Biochemist: The target is an archaeal GYD domain-containing protein.

Target sequence: MLFVSQLRVMPGQLDEATRLFKRPRLPNNVMVHEFFALFGKPDAIVIFEAPDASTAADFVTQFSHVAETITSLALPIEELKWTSPA

Starting binder sequence: HLSKEERKKRLEEFKKELRSLLEEIFKGEDEDVVERIVSMVENEDDEEIVLAGFLWGYEEALNLVRRTGSKKRAKLLKEFKKVRDEFIALVKSQ

Backbone model:
């Protein structure tokens, strides 16, 4: 399952968040595809695969003391079936 | 070991309970978030996709609890997490 997490660093947590984002703990069978710091909103984005939704939660929960997180189940755009022509 | 029909019944029960808790948490605040989560899960039969929707719901609720400092919402969020953990146990039982 593919996921995208948006991370907004909490006030006063930038140094710890930076260390954690550079060396996250990876649960078994989690693959991080991309991890970007953004000069805008949110402060960072991570694109990752997990075998199930509970493993995805375990991965993103490690950030919850330094950042607000929003985690979306993602579909490659090529697999999306739109209801109307592009 | 539950039958396909029993699993589907349990899935619908979890959807209803978790939705009700989110509606209560978000009452009068960011109610559009609940509508979006419900749209993702209400007609979905894939247990992992439904669980992913309610993991998103948990994150939104946690952010709301932190933003508001609401003790009532915090208690409801603890109950939401308990029910979600029961749902995770169902999804893992095969």

Structural biologist: All structures and effects described here come from computation, and none from experiment.

Biochemist: What does Glu48Ile/Glu60Trp do to the binder?

Structural biologist: Predicted affinity is far lower, so the starting design remains the baseline. There, binder Glu48 rests against target Met1 and Asp52 and hydrogen-bonds to the backbone of target Ala53, while binder Glu60 touches target Ile70. The mutant cannot be placed reliably. Isoleucine removes a negative charge near Asp52 but also the hydrogen-bonding group, though either edit could be responsible.

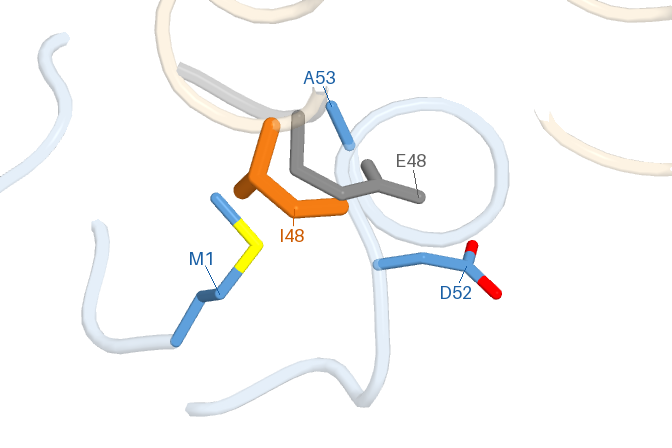
Glu48Ile overlaid on the baseline pose, with the old side chain gray, the new one orange, and target Met1, Asp52 and Ala53 blue. Here and below, any dashes link polar atoms that lie close in one sampled model; the description keeps to bonds found in a majority of the models.

Biochemist: What about Ser39Glu/Leu55Phe/Trp56Gln?

Structural biologist: Computed binding goes up sharply, and this mutant becomes the baseline. In the binder's third helix, Trp56 only grazes the target, whereas Gln56 hydrogen-bonds to target Ser72 and the backbone of Thr71. Binder Phe55 keeps leucine's contact with target Ala57 and adds Val60 and Thr71. Position 39, in the second helix, has no lasting contact either way, and binder Ala52 eases off target Leu73. The new hydrogen bonds or the wider packing could explain the gain.

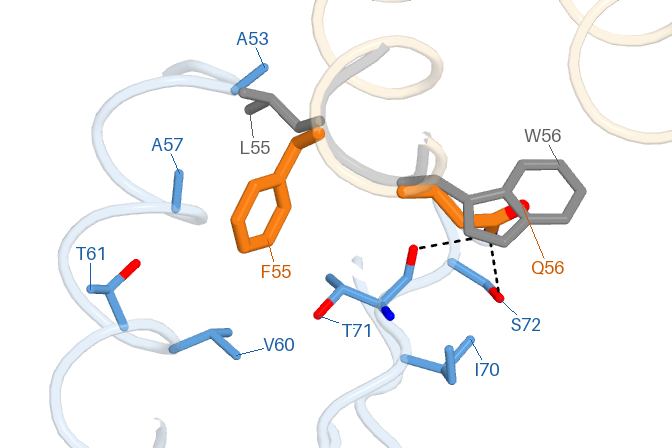
Leu55Phe and Trp56Gln with target residues including Ala57, Val60, Thr71 and Ser72.

Biochemist: How does Glu48Met/Ala52Tyr fare?

Structural biologist: It is expected to hurt badly, and no trustworthy complex emerges. Methionine cannot reproduce glutamate's hydrogen bond to target Ala53. Binder Ala52 sits just within reach of target Phe3, Ala53 and Leu73, so tyrosine may also crowd that spot.

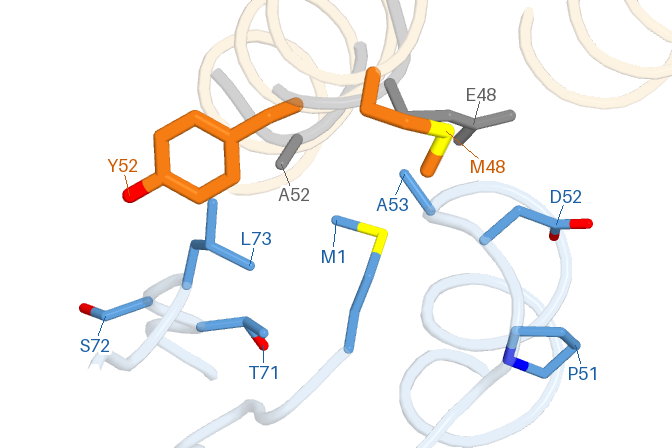
Glu48Met and Ala52Tyr near target Met1, Asp52, Ala53 and Leu73.

Biochemist: And Ala52Met/Arg66Gln/Arg67Phe?

Structural biologist: Predicted affinity is much lower. Binder Met52 settles against target Phe3, Ala53, Ser72 and Leu73, but binder Ile49 loses target Leu73 and binder Glu60 loses target Ile70. Replacing Arg66 gives up packing with target Met10 and a hydrogen bond to the target's Ser64 backbone, and Phe67 lacks arginine's faint contact with target Glu68. Extra packing in one place apparently fails to repay these losses.

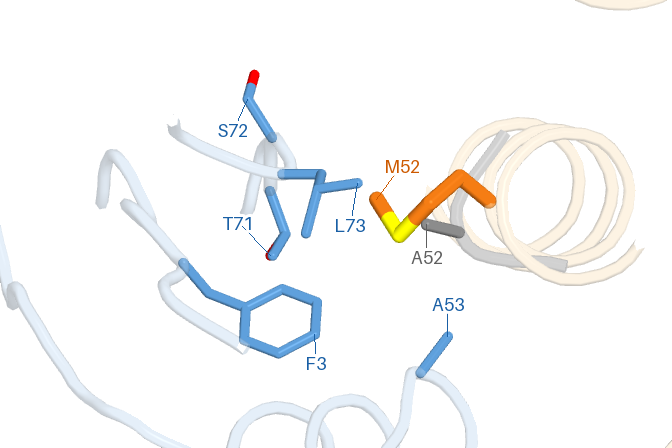
Ala52Met among target Phe3, Ala53, Thr71, Ser72 and Leu73.

Biochemist: What happens with Glu48Asn/Phe55Leu?

Structural biologist: Computed binding goes down. Binder Asn48 still meets target Met1 and Asp52, but this shorter, neutral side chain misses the hydrogen bond to Ala53. Binder Leu55 keeps target Ala57 and Thr71 while losing Val60.

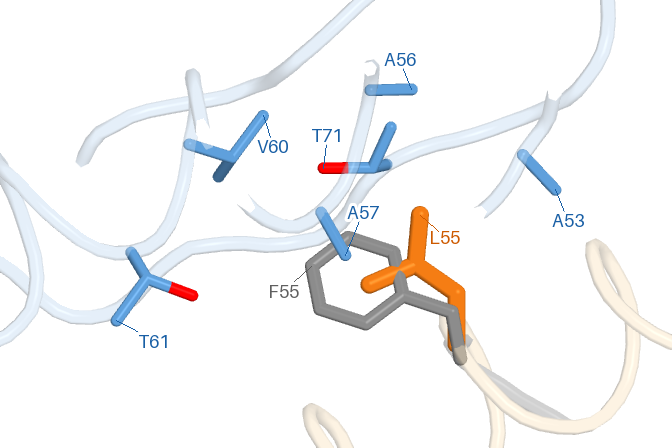
Phe55Leu with target residues including Ala57, Val60 and Thr71.

Biochemist: And Phe55Leu alone?

Structural biologist: Predicted affinity is about the same, and the baseline keeps Phe55. Leucine holds on to target Ala57 only, while binder Ala52 regains target Leu73. The ring's extra contacts therefore seem dispensable. That points to Glu48Asn as the cause of the previous loss, and to Trp56Gln as the likely source of the earlier gain, although it is not separated from Ser39Glu.

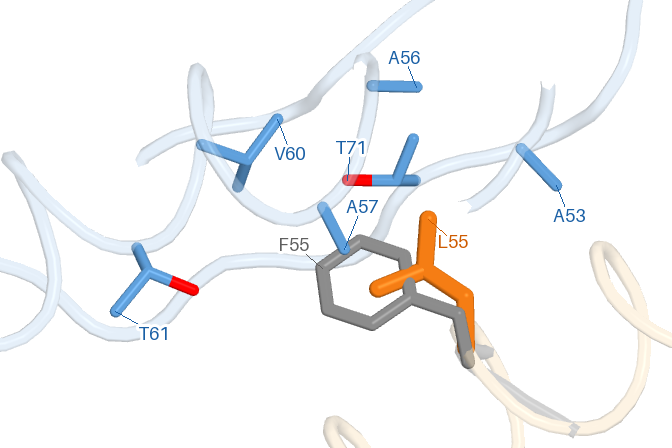
Phe55Leu beside target Ala53, Ala56, Ala57, Val60, Thr61 and Thr71.

Biochemist: What is the effect of Glu60Asp/Ile88Ala?

Structural biologist: The pair is expected to hurt a great deal. Aspartate is one carbon shorter than glutamate and hardly reaches target Ile70. Position 88, in the binder's fourth helix, only skims target Ser54 before and after. Lost cover over Ile70 is the more visible explanation, but the edits are not isolated.

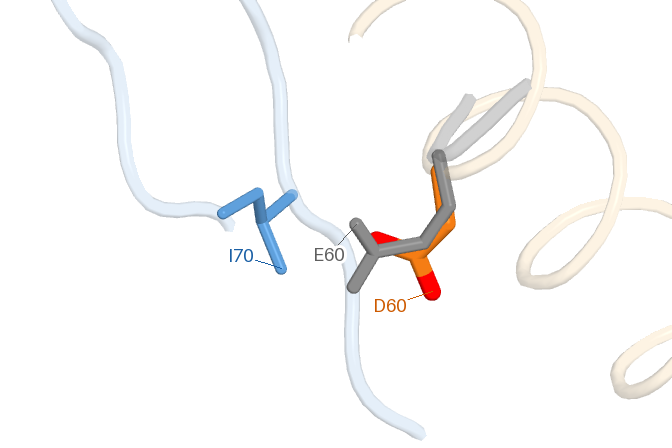
Glu60Asp next to target Ile70.

Biochemist: How about Leu51Phe/Asn63Gly?

Structural biologist: Predicted affinity is lower. Binder Phe51 keeps target Ala53 and adds Ser54. Glycine, however, gives up Asn63's hydrogen bond to the backbone of target Thr69 and most of its contact with Glu68. It also tends to destabilize helices, which may add to the cost.

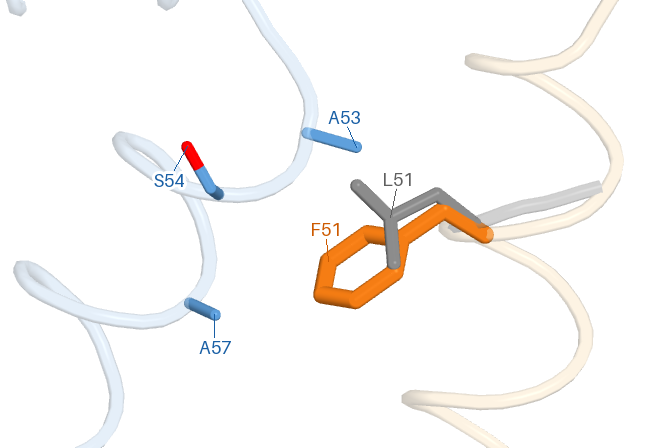
Leu51Phe with target Ala53, Ser54 and Ala57.

Biochemist: What does Glu48Ala/Phe55Thr/Arg67Asn give?

Structural biologist: Computed binding goes down steeply, with no dependable binding geometry. Alanine cannot hydrogen-bond to target Ala53 as glutamate does, and small, polar threonine seems a poor match for the patch around target Ala57 and Val60. Binder Arg67 has only a glancing contact with target Glu68 to lose.

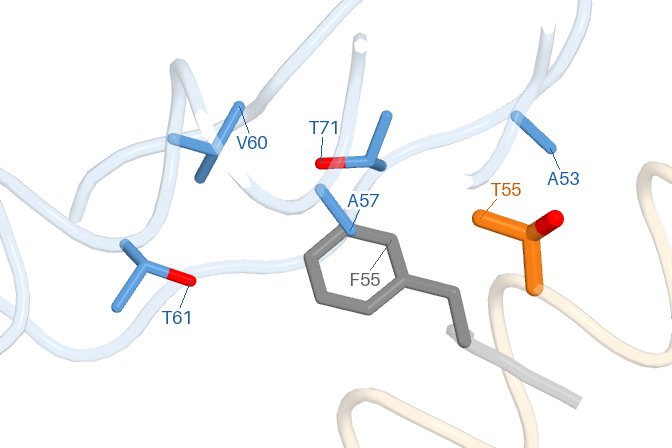
Phe55Thr facing target Ala53, Ala57, Val60, Thr61 and Thr71.

Biochemist: And Glu60Tyr?

Structural biologist: Predicted affinity is higher, and Tyr60 joins the baseline. Both side chains lie against target Ile70, but an aromatic ring plausibly suits that hydrophobic partner better than a carboxylate does. This hints that the loss with Glu48Ile/Glu60Trp owes more to position 48, though tryptophan might simply be too large.

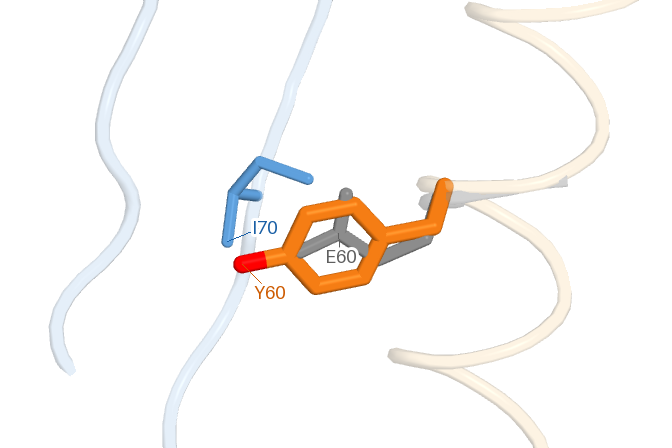
Glu60Tyr beside target Ile70.

Biochemist: What comes of Phe55Arg/Glu59Met?

Structural biologist: Computed binding goes far down, and the mutant's placement is uncertain. In the baseline, binder Glu59 lies along target Thr69, Ile70 and Thr71, hydrogen-bonding to both threonines and to the Thr71 backbone. Methionine cannot sustain that network, and arginine at 55 would bring a charge onto a largely nonpolar patch.

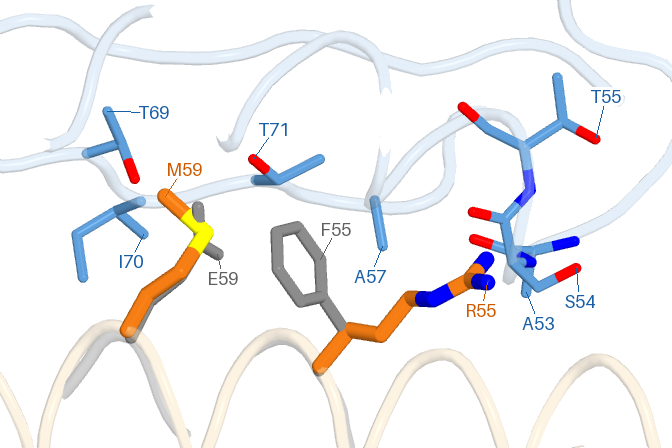
Phe55Arg and Glu59Met overlaid on the baseline pose near target Ala57, Thr69, Ile70 and Thr71.

Biochemist: How does Gln56Phe/Tyr58His/Tyr60Asp compare?

Structural biologist: It is expected to hurt severely, and the complex is too uncertain to read new contacts from. Phenylalanine lacks glutamine's means of hydrogen-bonding to target Thr71 and Ser72, and aspartate again offers target Ile70 a short, charged partner. Binder Tyr58 has no regular contact with the target, so any effect there may be indirect.

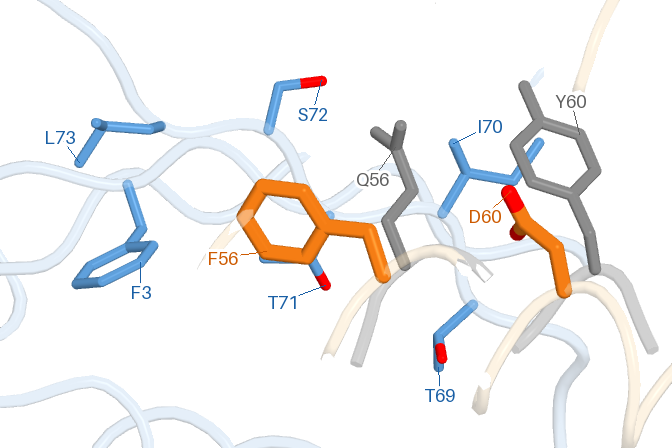
Gln56Phe and Tyr60Asp with target Phe3 and Thr69 through Leu73.

Biochemist: What about Glu48Val/Ile49Ala?

Structural biologist: Predicted affinity is far lower, with no convincing docked arrangement. Valine is another replacement unable to make the hydrogen bond to target Ala53. Trimming binder Ile49 probably also removes its hydrophobic contact with target Leu73, weakening two neighboring anchors at once.

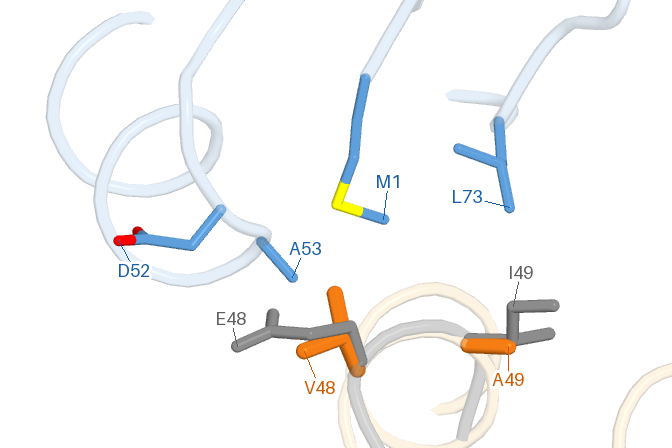
Glu48Val and Ile49Ala overlaid on the baseline pose with target Met1, Asp52, Ala53 and Leu73.

Biochemist: And Glu59Leu?

Structural biologist: This single edit sends computed binding sharply down and leaves the binder without a reliable position. Leucine offers nonpolar surface but cannot accept hydrogen bonds from target Thr69 and Thr71. With nothing else changed, this is the clearest sign that the polar network around Glu59 matters.

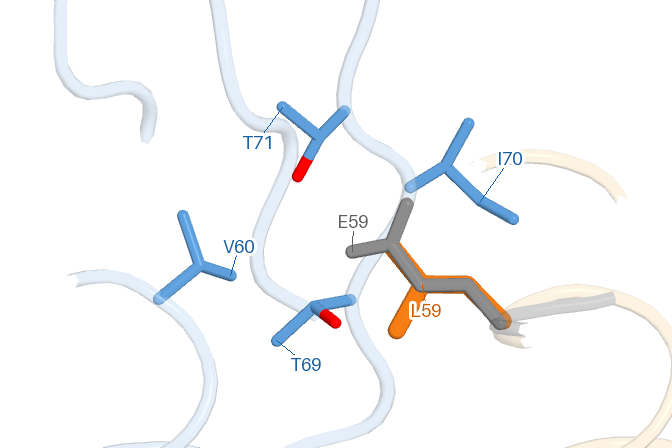
Glu59Leu overlaid on the baseline pose with target Val60, Thr69, Ile70 and Thr71.

Biochemist: What does Glu24Arg do?

Structural biologist: Predicted affinity is essentially unchanged, so the baseline stands. Position 24 lies in the binder's first helix, and neither side chain engages the target, which probably explains why reversing the charge matters so little.

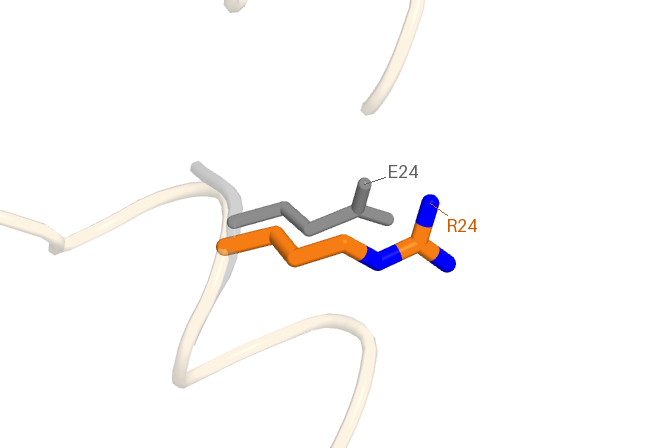
Glu24Arg, with no target residue near enough to show.

Biochemist: How about Ser70Asp/Arg84Tyr?

Structural biologist: The pair is expected to help, and both edits enter the baseline. Binder position 70 is in a loop and 84 is in the fourth helix, and neither has a stable target contact before or after. Elsewhere, binder Met40 gains target Leu73, while binder Leu51 and Arg66 lose their packing with target Ala53 and Met10, respectively. These contacts do not explain the gain.

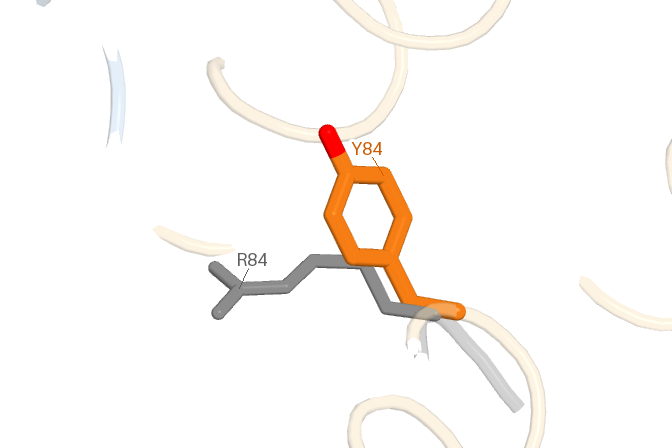
Arg84Tyr, with no target residue close enough to draw.

Biochemist: What happens with Leu51Lys/Arg66Glu?

Structural biologist: Computed binding goes down heavily, and no well-defined complex is predicted. Binder Arg66 presumably donates its hydrogen bond to the backbone carbonyl of target Ser64, which glutamate cannot do. Lysine would also put a charge near target Ala53, which leucine lightly brushes. Either edit could contribute.

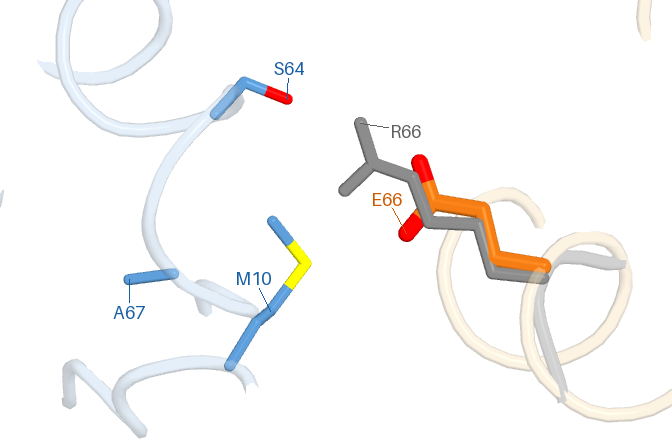
Arg66Glu overlaid on the baseline pose with target Met10, Ser64 and Ala67.

Biochemist: And Glu24Arg on this baseline?

Structural biologist: Again predicted affinity holds about level, and the edit is not kept. Position 24 still stays clear of the target. Binder Leu51 regains target Ala53, while binder Met40 loses target Leu73 and binder Gln56 loses its packing with target Ile70 and Thr71, with little net effect.

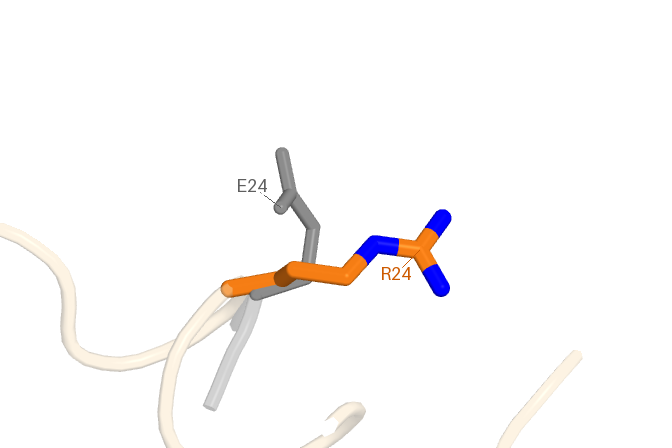
Glu24Arg, with no target residue within drawing range.

Biochemist: Which design comes out best overall?

Structural biologist: The one carrying Ser39Glu/Leu55Phe/Trp56Gln/Glu60Tyr/Ser70Asp/Arg84Tyr. Its predicted affinity is far higher than the starting binder's, and its interface is modelled with confidence.

Final binder sequence: HLSKEERKKRLEEFKKELRSLLEEIFKGEDEDVVERIVEMVENEDDEEIVLAGFFQGYEYALNLVRRTGDKKRAKLLKEFKKVYDEFIALVKSQ

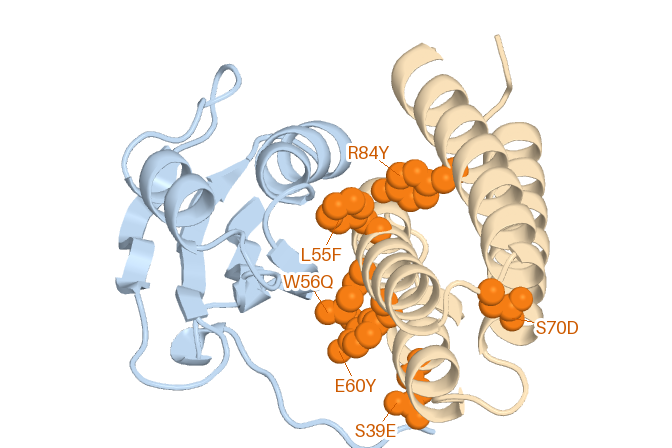
The final complex, with the target pale blue, the binder pale orange, and side chains that differ from the start as orange spheres.

Biochemist: So what does this target want from a binder?

Structural biologist: The predictions favor a helix that lays hydrogen-bonding side chains along the target strand from Glu68 to Leu73. Binder Glu59, paired with target Thr69 and Thr71, has the firmest support, and binder Gln56 appears to extend that network to target Ser72. Binder Glu48 and Arg66 flank them, bonding to the target backbone at Ala53 and Ser64. Every mutant replacing either has lower predicted affinity, though always alongside other edits.

Nonpolar contacts complete the modelled interface: tyrosine at binder position 60 over target Ile70, phenylalanine or leucine at 55 against target Ala57, and binder Met40 and Ile49 on target Leu73. Binder Asn63 touches target Glu68, which also forms a salt bridge with binder Arg67 in the final model.

The predictions argue against trading the hydrogen-bonding residues for hydrophobic ones, above all at 59. Less certainly, because those edits come in combinations, they also disfavor bulk at binder position 52, threonine or arginine at 55, aspartate at 60 and glycine at 63.